The target was a cytidine deaminase from Actinomycetes.

Target sequence: MNFPDADADLLATATRLLAEAHTPGRHEVAAAMRGADGRIHTGVHVEGSARRTSICAEGIALGSAITAGARDITTIVAVHYKPADRLRVIAPCGVCRDLMFDYCPDAHVYVYEPPAGELPDGTMPGGGWEPGTALRLPVSDLMPYKTRRRW

Starting binder sequence: QNLKSKKFKEFIKELQKRLEKYVKEGKSYNEMKKGAKKLLREFYGKNPSSRFPLSAAELLVPYYYEKGRKYREANQ

All structures and effects on binding were computed, and none was tested experimentally.

With Y63F in place, predicted binding rose. The tyrosine, on binder helix 3, had rested against target F3, A8, L11 and Y110, and the phenylalanine kept those neighbors while adding A134. This largely nonpolar patch probably suited a ring with no hydroxyl to bury. The mutant became the current lead.

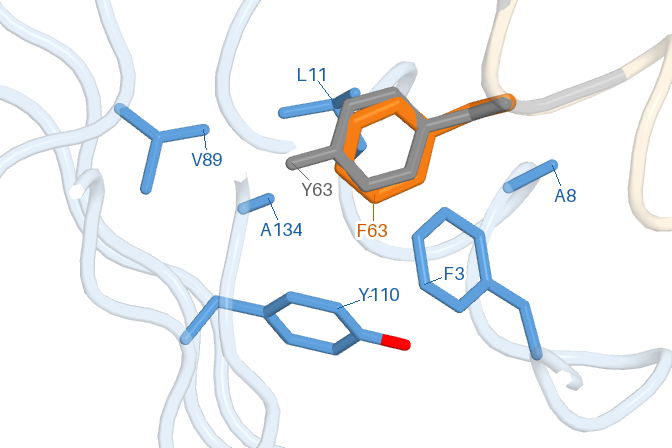
Binder mutation Y63F, with the old side chain in gray, the new one in orange, and target F3, A8, L11, V89, Y110 and A134 in blue. Only one of the repeated predictions is pictured each time, with dashes for its possible hydrogen bonds; only those that persist from model to model count as bonds in the text.

If S55A were made, the prediction ran, binding would probably be compromised. The serine, also on helix 3, had touched target R86 and hydrogen-bonded to the backbone of L87, whereas alanine met only target Y81. Binder Y64 also lost its hydrogen bond to target D9. In this setting, the new contact apparently did not repay those losses, and the serine stayed.

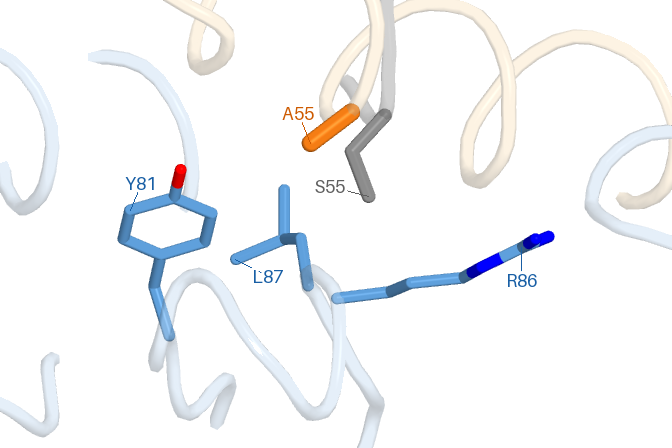
Binder mutation S55A beside target Y81, R86 and L87.

A quick look at Q16R/K33Y suggested that it hurt predicted binding badly. On helix 1, the new arginine traded the glutamine's hydrogen bond to target R16 for a salt bridge to target D9. On helix 2, the tyrosine lay against target W129 as the lysine had, but binder A36 and V61 lost touch with that ring. Disturbed packing there may have outweighed the salt bridge, though neither mutation could be blamed alone. Both were dropped.

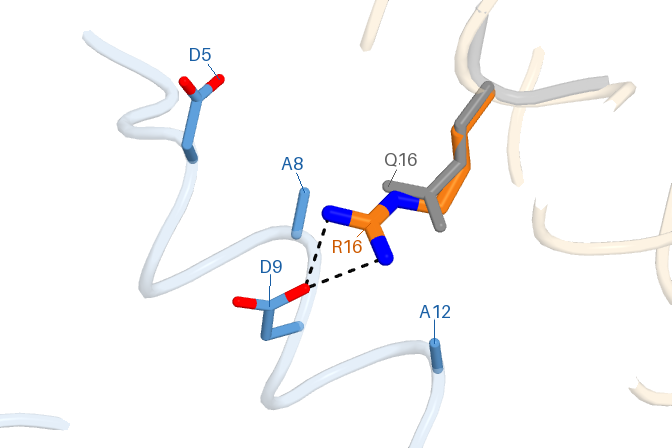
Binder mutation Q16R, with the old binder laid onto the new pose, near target D5, A8, D9 and A12.

With E20K on binder helix 1, computed binding strengthened. The glutamate had sat close to target D9, one negative charge beside another. Lysine instead formed salt bridges with both D5 and D9 of the target, so the likely explanation was that repulsion had become attraction. Binder V23 and Y64 also picked up target F3, although F63 let go of it. The current lead now carried Y63F/E20K.

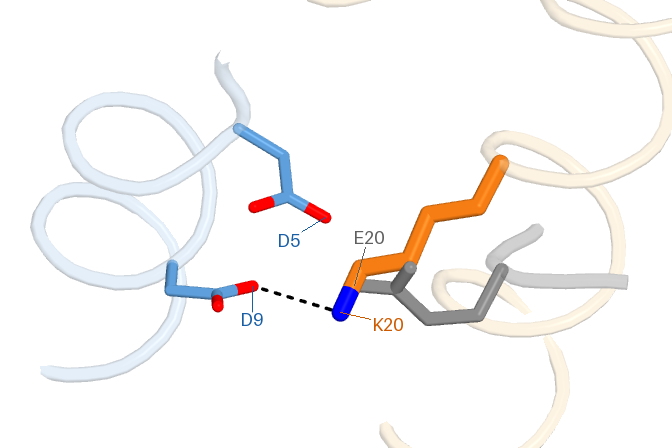
Binder mutation E20K facing target D5 and D9.

Were I12L made, binding would probably be about the same, according to the model. Both isomers leaned on target R16 from helix 1, as one might expect of side chains so alike in size and greasiness. New contacts from binder K9 to target R16 and binder F52 to target T15 brought no clear benefit, and the current lead kept its isoleucine.

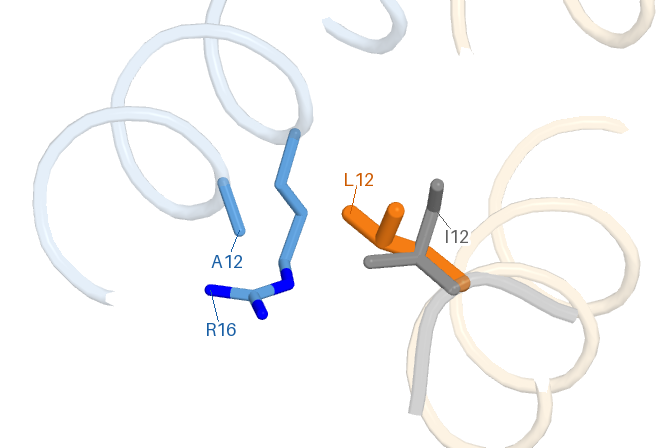
Binder mutation I12L alongside target A12 and R16.

The quick verdict on Q16S/K20E was a large predicted loss of binding. On helix 1, the glutamine had hydrogen-bonded to target D9 and R16 and rested on A12, which the shorter serine only grazed. Meanwhile, glutamate at binder position 20 gave up the salt bridges and put a negative charge back beside target D9. That undid an earlier gain and probably explained part of the loss, but the serine's share could not be separated. The pair was discarded.

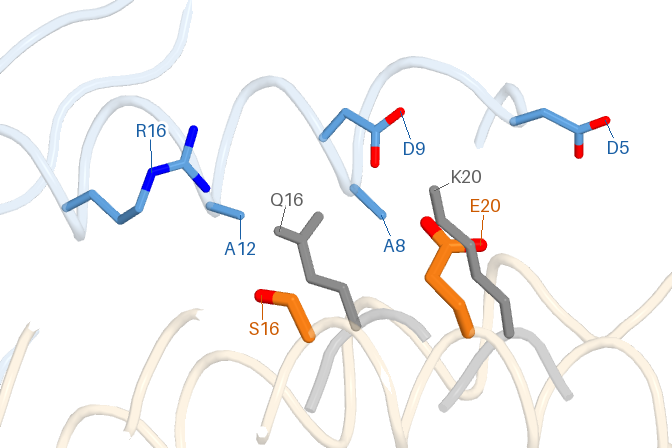
Binder mutations Q16S/K20E with target D5, A8, D9, A12 and R16.

With L59I in place, modeled binding fell. The leucine on helix 3 had nestled against target L11 and L87, and isoleucine kept both while reaching R88 and V89. Elsewhere, however, binder A57 came away from target W129, and binder Y64 and K67 from target F3. Branching close to the backbone may have changed how the helix sat, so that a local gain cost contacts farther along. Leucine was retained.

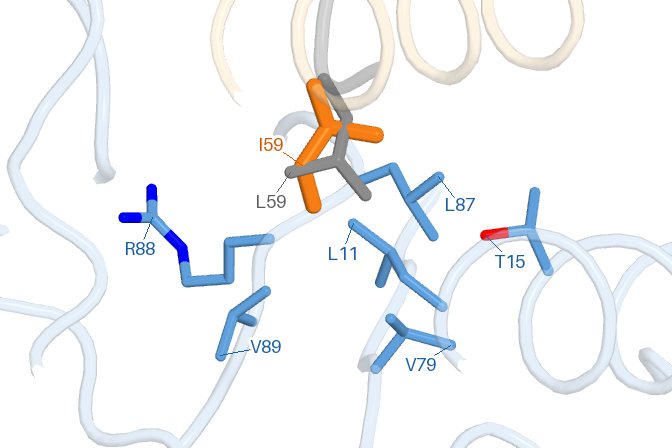
Binder mutation L59I among target L11, T15, V79, L87, R88 and V89.

If V23A were introduced, binding would be expected to suffer. The valine on helix 1 had reached the ring of target F3, but alanine made no lasting contact with the target. Binder Y64 lost that same ring, and binder F63 lost target A134. Even this small hydrophobic contact seemed to help hold its surroundings together, and the current lead kept V23.

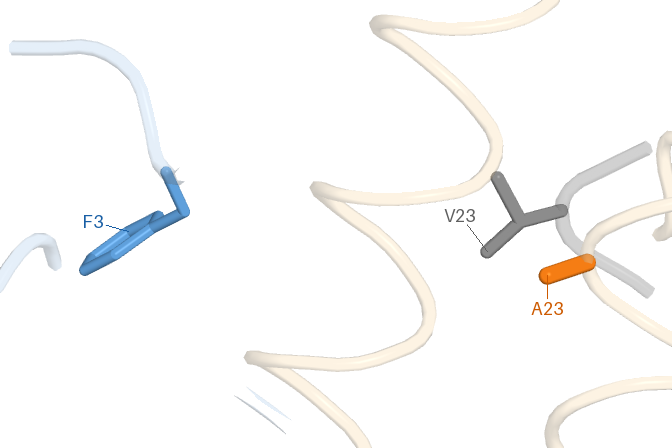
Binder mutation V23A next to target F3.

On a quick pass, Y29F/K33T appeared to weaken predicted binding severely. Both positions lay on helix 2. Phenylalanine still touched target P131 but lacked the hydroxyl for the tyrosine's hydrogen bond to the backbone of target W129. Threonine, like the lysine before it, contacted W129, while farther off binder K20 lost its salt bridge to target D5. The missing bonds or threonine's poorer fit in a helix could have contributed, but the two mutations were not tested apart. Neither was kept.

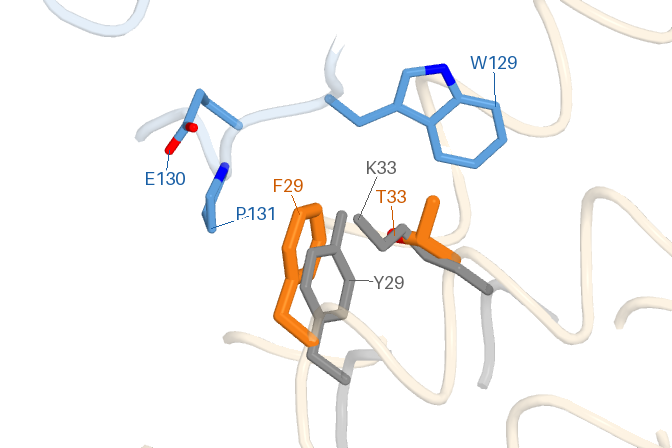
Binder mutations Y29F/K33T beside target W129, E130 and P131.

With Q16M/P62N in place, predicted binding went up. On helix 1, methionine gave up the glutamine's hydrogen bonds to target D9 and R16 and lay across target A8 and A12, small nonpolar residues suited to a flexible hydrophobic chain. On helix 3, the proline had pressed against the target loop from W129 to P131, and asparagine instead hydrogen-bonded to the backbone of E130. Removing a proline may also have eased the helix.

Either mutation could have supplied the gain, which came even though binder K20 lost its salt bridge to target D9 and binder Y29 its hydrogen bond to target W129. Both joined Y63F/E20K in the current lead.

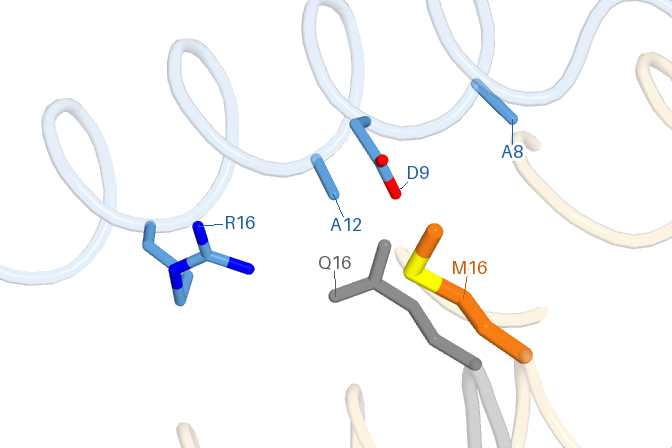
Binder mutation Q16M near target A8, D9, A12 and R16.

If F52N were made, binding would probably be heavily compromised, the calculation indicated. From helix 3, the phenylalanine had spanned target T15, L18, A19, Y81 and L87, with a hydrogen bond from its backbone to Y81. Asparagine also hydrogen-bonded to Y81 but otherwise touched only A19. A small polar group presumably could not replace a ring covering so broad a hydrophobic patch, and F52 stayed.

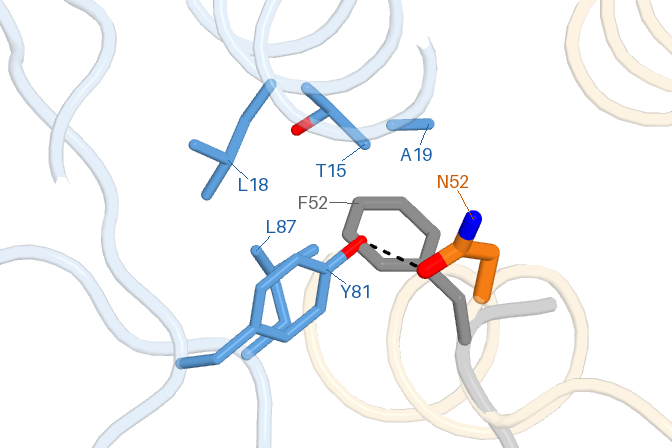
Binder mutation F52N amid target T15, L18, A19, Y81 and L87.

A quick return to S55A, now on the current lead, suggested that it helped predicted binding. Once more the serine's hydrogen bond to the backbone of target L87 disappeared, but this time alanine held on to R86 and L87 while adding Y81. Binder E58 also gained a salt bridge to target R88, and binder R51 a contact with target D85. The intervening mutations may have let helix 3 settle differently against this strand, turning an unfavorable substitution into a useful one. S55A was carried forward.

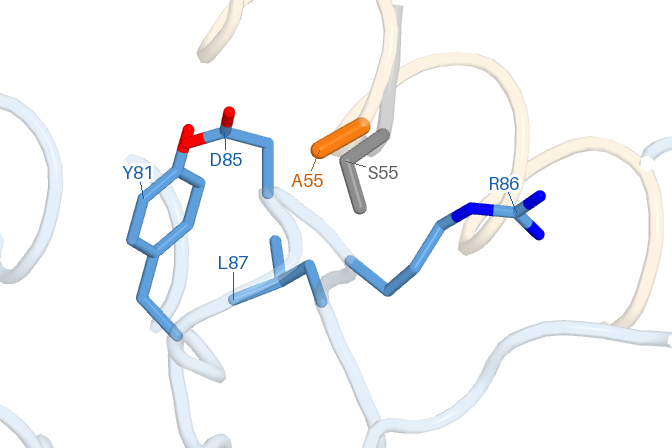
Binder mutation S55A with target Y81, D85, R86 and L87.

With Y65Q in place, computed binding dropped sharply. The tyrosine on helix 3 had lain against target P131, whereas glutamine found no stable partner. Binder K20 and V23 also parted from target F3, although F63 gained it. Aromatic rings pair well with proline, and losing that pairing may have shifted the wider interface. The current lead kept Y65.

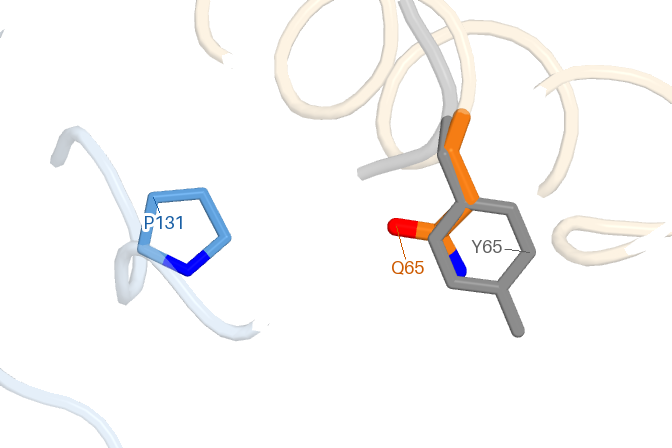
Binder mutation Y65Q next to target P131.

Were L54I made, predicted binding would be more or less untouched. The leucine on helix 3 had rested on target W129, and isoleucine only brushed it, with no other contacts changing. This particular contact seemed to contribute little, perhaps because other binder residues also surrounded the tryptophan. The mutation was not adopted.

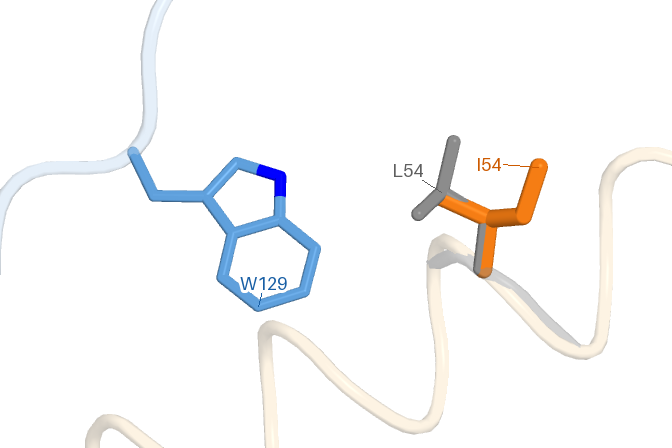
Binder mutation L54I alongside target W129.

In brief, N62W seemed to hurt modeled binding. In the current lead, this helix 3 asparagine simply touched target P131. Tryptophan spread over target V89, Y112, W129, P131, G132 and A134 and hydrogen-bonded to the backbone of G132. Those richer contacts did not explain the result, though the bulk may have displaced other parts of the binder: its F8, K20 and Y29 lost target T15, F3 and E130, respectively. Asparagine remained.

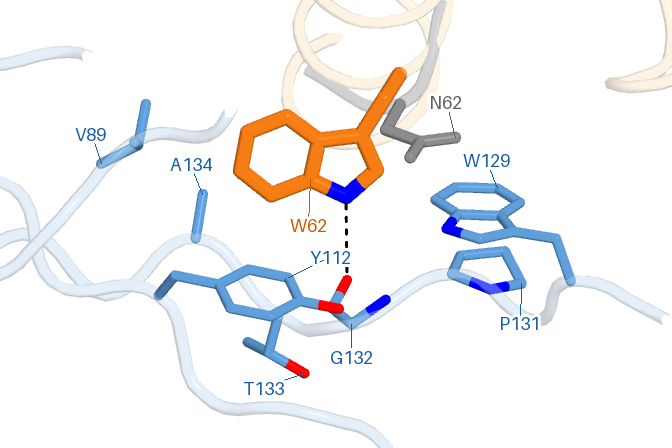
Binder mutation N62W among target V89, Y112, W129, P131, G132, T133 and A134.

With L59E in place, predicted binding declined. The glutamate on helix 3 kept the leucine's contacts with target L87 and R88 and added a hydrogen bond to the backbone of V89, but it lost L11. Neighboring binder E58 also lost its salt bridge to target R86. The new hydrogen bond probably could not pay for placing a charge in nonpolar surroundings, and the mutant was set aside.

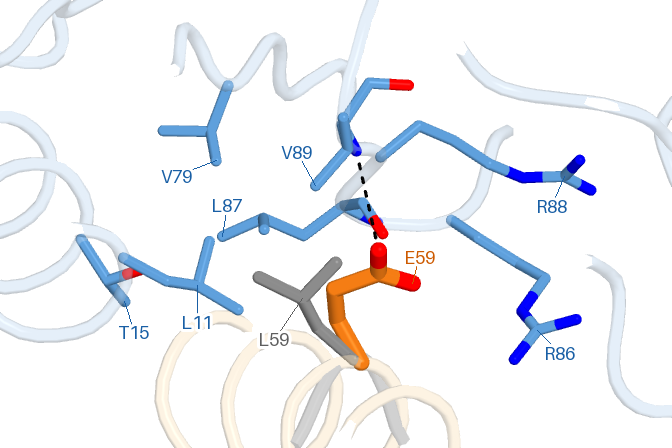
Binder mutation L59E amid target L11, T15, V79, R86, L87, R88 and V89.

The best design overall therefore carried Q16M/E20K/S55A/P62N/Y63F. It was predicted to bind far better than the starting binder, and its interface was modeled with confidence.

Final binder sequence: QNLKSKKFKEFIKELMKRLKKYVKEGKSYNEMKKGAKKLLREFYGKNPSSRFPLAAAELLVNFYYEKGRKYREANQ

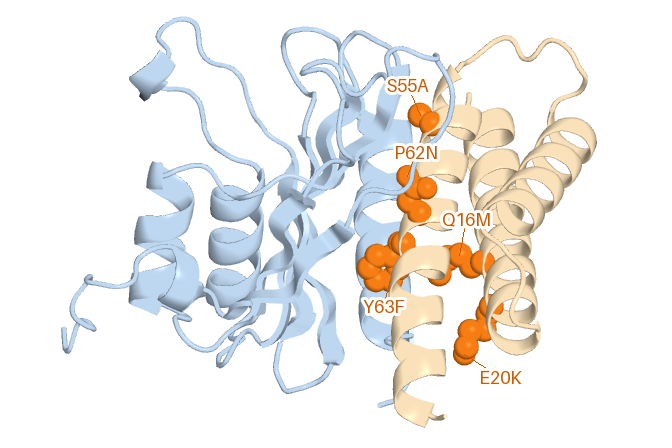
The whole final complex, with the target in pale blue, the binder in pale orange, and the side chains that differ from the start as orange spheres.

Taken together, the predictions favored a well-fitted hydrophobic face on binder helix 3. That meant phenylalanine at 52 for the patch around target L18, A19, Y81 and L87, leucine at 59 for target L11 and L87, phenylalanine at 63 for target A8, L11 and Y110, and tyrosine at 65 for target P131. On helix 1, they favored a positive charge at 20 near target D5 and D9, and valine at 23 to reach target F3. Binder M16 and N62 were favored as a pair, and A55 only once the other mutations were present. On helix 2, binder Y29 and K33 seemed best left against target W129, although each was changed only in a double mutant.

The predictions argued against an acid at binder position 20, polar replacements for the rings at 52 and 65, a shorter side chain at 23, isoleucine or glutamate at 59, and tryptophan at 62. Extra contacts at a single position were not enough: the modeled target favored side chains that matched its local charge and shape while letting the rest of the binder stay seated.